A binder that lies across the strands of another protein faces a mixed chemical surface: it must cover nonpolar side chains while leaving exposed backbone groups and charged residues with suitable partners. The site considered here, formed by strands and adjoining loops of an iron-sulfur cluster assembly accessory protein from a Burkholderiaceae bacterium, poses this problem to a helical minibinder of 66 residues.

Target sequence: MLVPNLLPEFEAKPRVFVRKMGGEYLEIAGVKSFERNDHGSAGAEISFVIAEKQDDAVKRILQKESDGFIDVKIELSLGSLMVMKFSGQVEHYSGGAVSFALSSDITTDVVETPDTLH

Starting binder sequence: MSELERIILELEEKAKEIAKKEPKLGKDTRRMIETIKKIREEGMEERALEIAKTLLQEANFFLKNQ

Folding the sequences together gives this model.
Amino acid sequence: MLVPNLLPEFEAKPRVFVRKMGGEYLEIAGVKSFERNDHGSAGAEISFVIAEKQDDAVKRILQKESDGFIDVKIELSLGSLMVMKFSGQVEHYSGGAVSFALSSDITTDVVETPDTLH
Amino acid sequence: MSELERIILELEEKAKEIAKKEPKLGKDTRRMIETIKKIREEGMEERALEIAKTLLQEANFFLKNQ
């Protein structure tokens, strides 16, 4: 009997992906934490603490000089894969942090199959 | 009470709240809590704590965005 497959696929590891509309989702490396901040009439902000090193393609999406809306997909792992999506504009991007001003509602879908199809 | 024990209690309350909104997700969250306890029982306290902290963050984020 195999004993300690100590749950190699079990982890609570949020994954965050971004794209310009019409583009392919690219993963932000090293997401450590995230939170929503509400600013009343000024709207809501979703912030991420992330790795400082990012692929150049990801950096281009996150740079504030981009005028377009950014689609964001968050894969949470609350026992099943839960996918939350929103659109927004980058409010701040520096080193180990990125924040988005929310431009849409957040949609939620529970998915049994991970987004990373094998 | 240890930090892990406090987080597990909080997670159990959050799983009840999640179940009110998404019953299947609430059930699955409870399964993760039991898995955390199993990891702890196997002596992996630090791993169990990190998973529990992340799960609580995810649960709070989900609930806040309903």

All structures and binding effects described here are computed, and none has been measured. The binder meets the target through helices 2 and 3. Each variant adds substitutions to the working design, the best binder found up to that point, and is compared with it.

## Variant 1

I51A+T54S+E58F in the binder is expected to raise affinity greatly. E58 hydrogen-bonds to target S77, whereas F58, on helix 3, settles among target P14, F34, I74, L76, M82 and M84. The smaller S54 gains a hydrogen bond to the target A12 backbone, and position 51 moves from target F10 to A12 as the pose shifts. Replacing a charge with a ring in nonpolar surroundings plausibly drives the gain, although its share is not isolated. All three substitutions are carried forward.

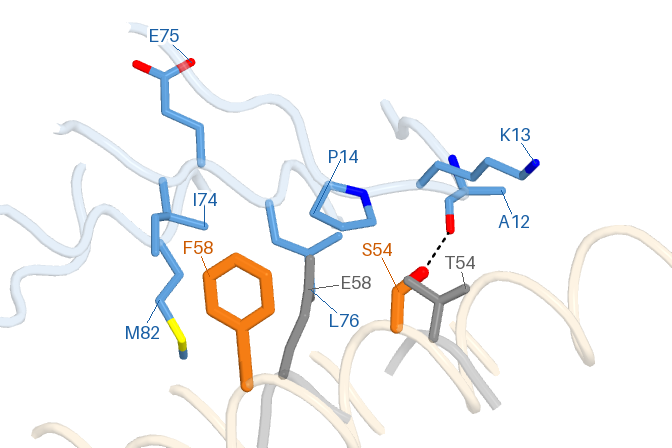
E58F and T54S, with old side chains in gray and new ones in orange, beside target A12, P14, I74, L76 and M82 in blue. Throughout, dashed lines are the polar contacts of just the one model drawn; the description keeps to bonds found in a majority of the models.

## Variant 2

All told, the F61M+N65M variant is predicted to bind more weakly. Near the end of helix 3, M61 keeps most of the ring's partners but loses target E35. M65 still touches target I106 but gives up the hydrogen bond to target R36. Losing either the flat ring or the polar bond could account for the decline.

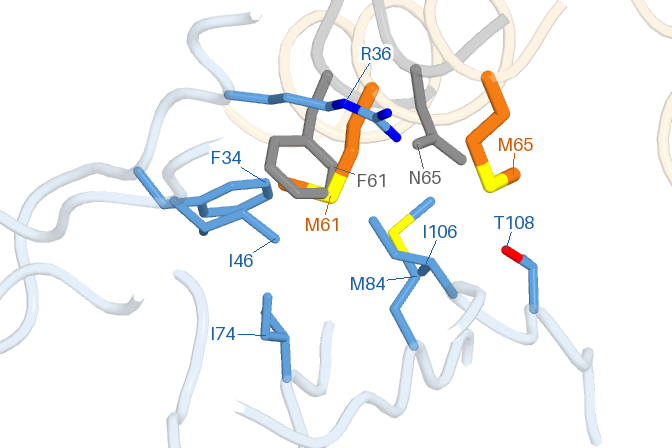
F61M and N65M near target F34, R36, I46, M84 and I106.

## Variant 3

If the binder acquires E50N+L55P+Q57Y, the complex is expected to be far less stable. No reliable pose emerges. In the working design, E50 forms a salt bridge with target K13, L55 rests on target L76 and L78, and Q57 bonds to the target F34 backbone. Besides endangering these contacts, the variant probably distorts helix 3, since proline cannot donate a helical hydrogen bond.

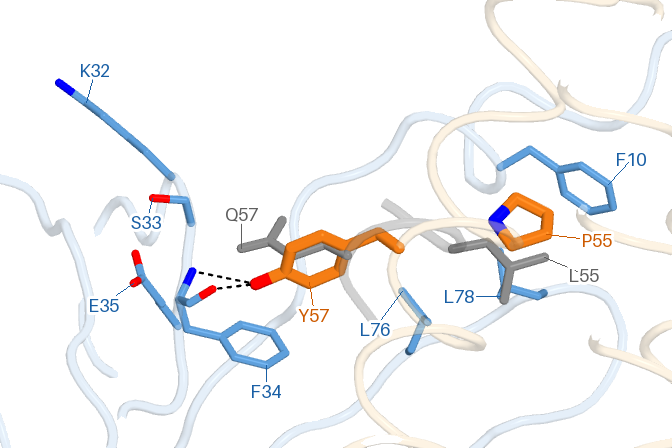
Q57Y and L55P with target S33, F34, L76 and L78.

## Variant 4

For I36F+K38P, the predicted binding outlook is strongly negative. On helix 2, I36 normally meets target L78, while K38 only grazes target L7 and P8. The variant cannot be placed with confidence, but a proline within the helix and crowding by the larger ring are both possible causes.

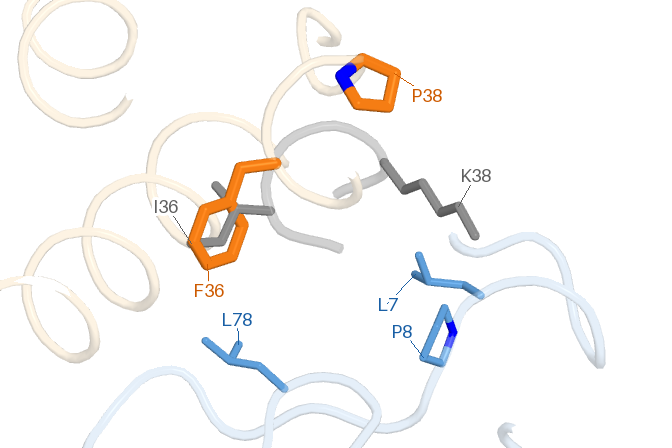
I36F and K38P, laid onto the earlier design's pose, near target L7, P8 and L78.

## Variant 5

K38M+F58N is expected to lower affinity sharply. N58 hydrogen-bonds to the backbone of target A12 and S77, but retains only target L76 from the cluster around the ring. M38 finds no lasting partner, and the pose shifts. The new polar bonds appear to be poor compensation for the lost nonpolar packing.

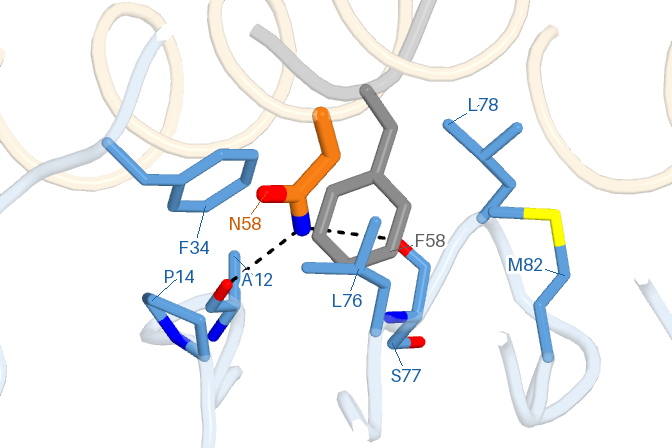
F58N among target A12, P14, F34, L76 and S77.

## Variant 6

The K24F+I39F+E42Y+E50L variant is predicted to bind much more weakly. It removes the E50 salt bridge to target K13 and enlarges I39, which sits against target L7 and F10. The other two rings replace helix 2 residues that have no consistent target contact. Without a dependable pose, the cause remains unresolved.

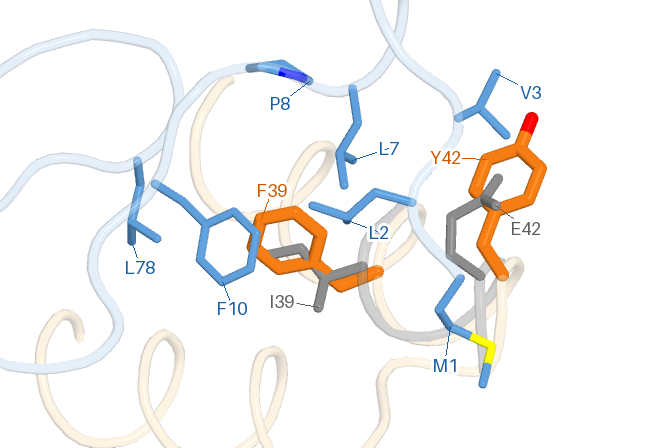
I39F and E42Y, laid onto the earlier design's pose, beside target L7, P8 and F10.

## Variant 7

With E42F+N65W in the binder, the modelled complex becomes far less stable. Its geometry is uncertain. Tryptophan lacks the side-chain oxygen that asparagine can offer target R36, and may be too bulky for the end of helix 3. E42 has no steady target partner, so lost contacts say little about its role.

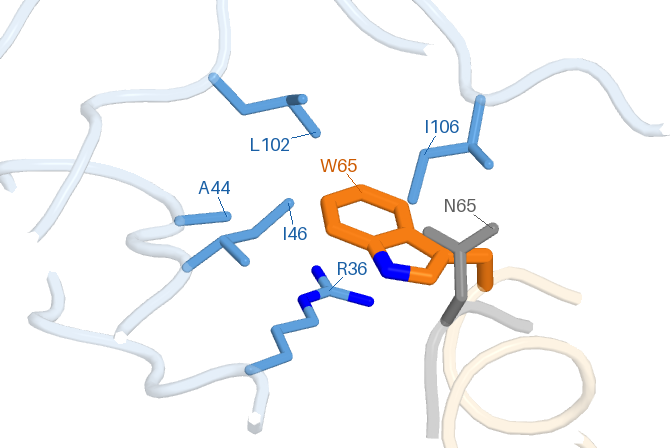
N65W near target R36, I46 and I106.

## Variant 8

The computed binding outlook for M44R+R47E+Q57N+N65S is positive. The shorter N57 and S65 preserve hydrogen bonds to the target F34 backbone and to target R36, respectively. E47 stays against target F10, while loop residue 44 largely withdraws from it and binder A51 gains contact with it. Shorter polar side chains may lose less freedom on binding, but the contacts offer no clear explanation. All four substitutions enter the working design.

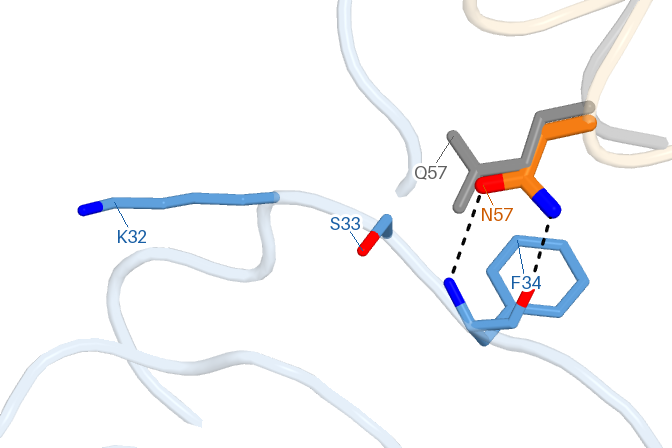
Q57N alongside target K32, S33 and F34.

## Variant 9

E50L+S54N+L55T+F62M is expected to lower affinity substantially. Several helix 3 contacts are added: L50 meets target K13, N54 bonds to the target K32 backbone, and M62 lies on target M82, M84 and T108. T55, however, scarcely reaches target L76 and L78, and binder E47 and A51 leave target F10. These losses may outweigh the additions.

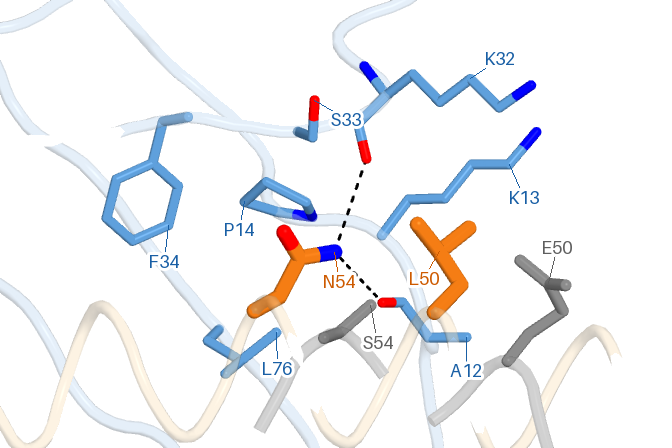
S54N and E50L with target A12, K13, P14 and K32.

## Variant 10

Overall, the T29Q+T35L variant is predicted to bind far more weakly. Both helix 2 threonines make only marginal contacts, T29 with target M82 and T35 with target F10, L78 and G79. The variant adopts a different pose, with L35 against target V3 and L6 and Q29 brushing target L78. This rearrangement obscures the effect of either substitution.

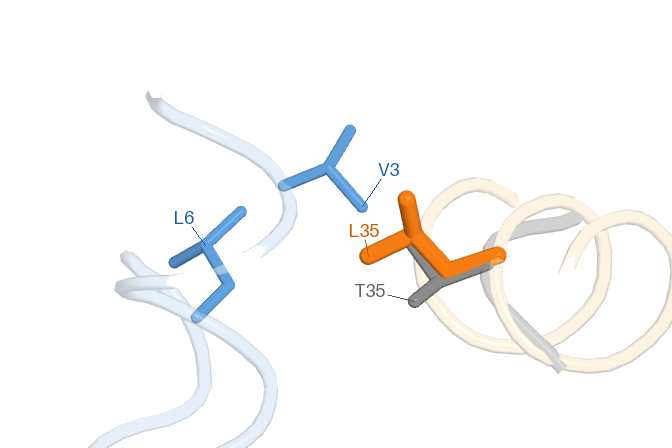
T35L near target V3 and L6, with the old binder laid onto the new pose.

## Variant 11

Should the binder acquire M32R+E47L+F58I+F61Y, the complex is expected to be much less stable. No trustworthy pose is obtained. The variant puts a charge where M32 covers target L78, S80 and M82, removes the ring at 58, and adds a hydroxyl to the closely surrounded ring at 61. Any of these could disturb the nonpolar interface.

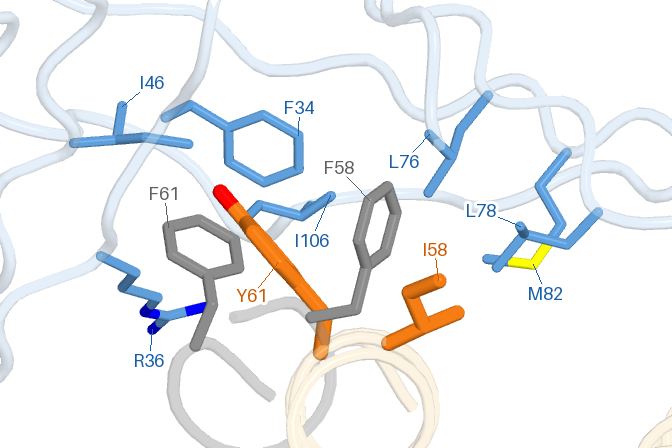
F58I and F61Y among target F34, R36, I46, L76 and M82.

## Variant 12

For L25F+E47Q+L55I+S65P, the predicted outlook is neutral, and the working design is retained. In a shifted pose, position 25 trades target T108 for L78 and M82, Q47 bonds to the target F10 backbone, and I55 meets target A12 and L78. P65 holds target R36 through its own backbone. Proline is probably tolerated here because little helix remains beyond it.

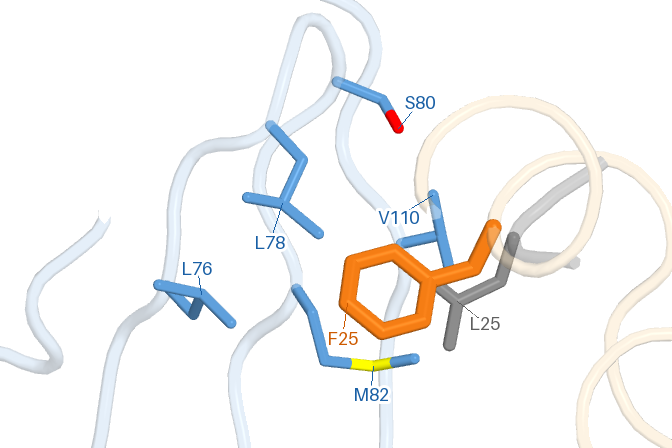
L25F near target L78, M82 and V110, with the old binder laid onto the new pose.

## Variant 13

I39M+E47I+S65D is expected to reduce affinity. D65 gains a salt bridge to target R36, and M39 remains on target F10, but binder positions 47 and 51 both lose contact with that ring. A charge pair at the end of the helix may be worth less than the packing surrendered.

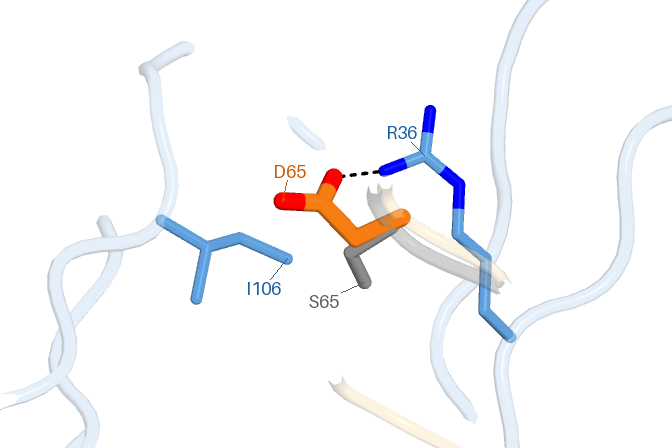
S65D beside target R36 and I106.

## Variant 14

Taken as a whole, the I39D+E47L+E50D+L55Y variant is predicted to bind much more weakly. Its placement is unreliable, so only the former contacts guide interpretation. D39 would bring a carboxylate against the nonpolar target F10, and Y55 would need more room than leucine beside target L76 and L78.

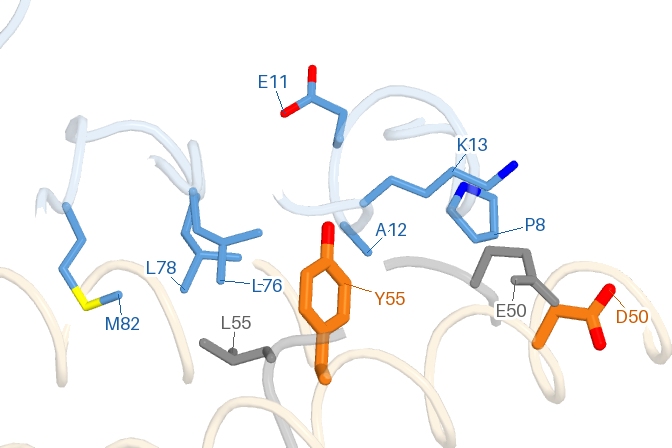
L55Y and E50D with target A12, K13, L76 and L78.

## Variant 15

Once the binder carries R31M+E50P+F58L, the modelled complex is far less stable. L58 keeps target F34, L76, M82 and M84 but no longer reaches P14, I74 or E75. Binder S65 loses target R36, and position 31 loses its faint contact with target E112. Leucine seems to fill the site incompletely, though the proline in helix 3 may also contribute.

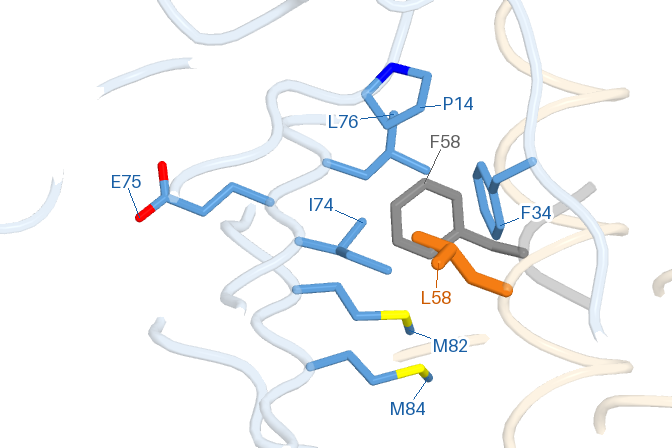
F58L among target P14, F34, I74, L76, M82 and M84.

## Variant 16

The computed outlook for T29I+F58Q is strongly unfavorable. No well-defined pose results. T29 contributes little direct contact, whereas Q58 would put a polar amide where the ring meets target F34, L76 and M82. The latter is the likelier cause, in keeping with the variant containing F58N.

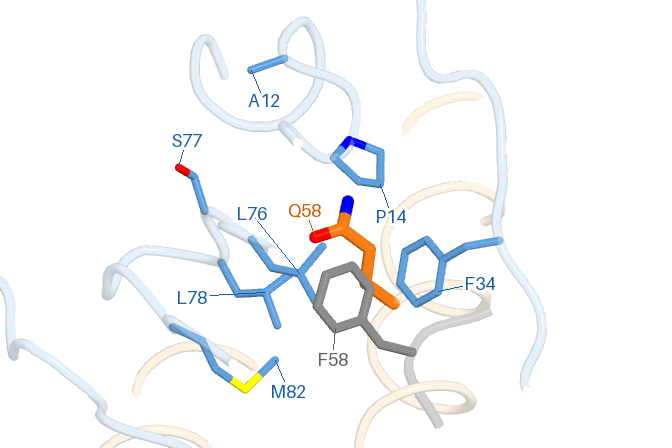
F58Q near target P14, F34, L76 and M82.

## Variant 17

M32L+F61H+K64R is expected to lower affinity greatly. The new contacts cannot be assigned reliably. Histidine is smaller and more polar than F61, which lies against target F34, I46, M84 and I106. Branching at 32 near target M82, or a larger cation at 64 beside target R36, could add to the penalty.

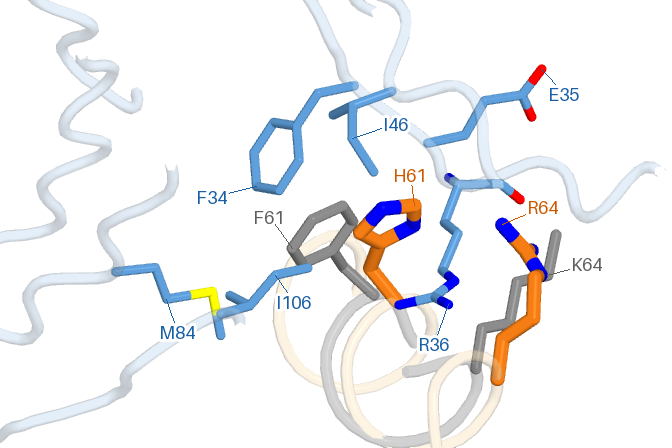
F61H and K64R, laid onto the earlier design's pose, with target F34, R36, I46, M84 and I106.

## Variant 18

All told, the T35F+E47L variant is predicted to bind more strongly. Where T35 only skims the target, F35 lies across two target loops, touching L7, P8 and F10 in one and L78 and G79 in the other. Binder K38 and I39 also gain target L7, whereas L47 makes only light contact. Bridging the loops is the likely benefit, although the substitutions are not tested separately. Both are kept.

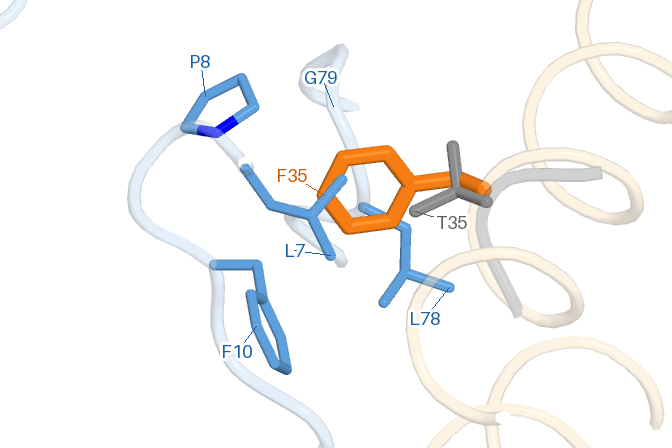
T35F with target L7, P8, F10, L78 and G79.

## What the predictions favor

The best design overall is variant 18, which differs from the start by T35F+M44R+R47L+I51A+T54S+Q57N+E58F+N65S and is predicted to bind far more strongly, in a confidently modelled pose.

Final binder sequence: MSELERIILELEEKAKEIAKKEPKLGKDTRRMIEFIKKIREEGREELALEAAKSLLNFANFFLKSQ

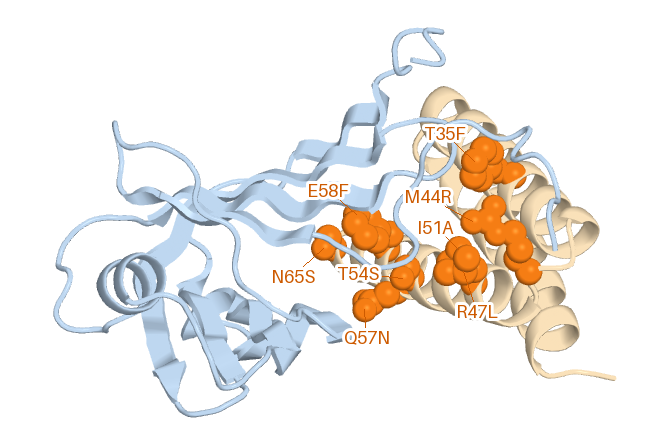
The final complex, with the target in pale blue, the binder in pale orange and side chains that differ from the start as orange spheres.

The predictions favor an interface built around three binder phenylalanines. F58 occupies the nonpolar patch around target F34, I74, L76 and M82, F61 covers the adjoining surface at target I46 and I106, and F35 spans the target loops bearing F10 and L78. Nonpolar binder residues M32, I36, I39 and L55 extend this packing, with a small alanine at 51. Around them, short polar side chains are favored: S54 and N57 bond to the backbone of target A12 and F34, and S65 joins K64 in holding target R36.

The predictions disfavor variants that replace F58 or F61, even with other nonpolar residues, put proline inside either contacting helix, or introduce charge at 32 or 39. Added bulk, hydrogen bonds or salt bridges do not by themselves ensure a predicted gain, particularly when existing packing is lost. Because every variant combines substitutions, these preferences for individual positions remain inferences.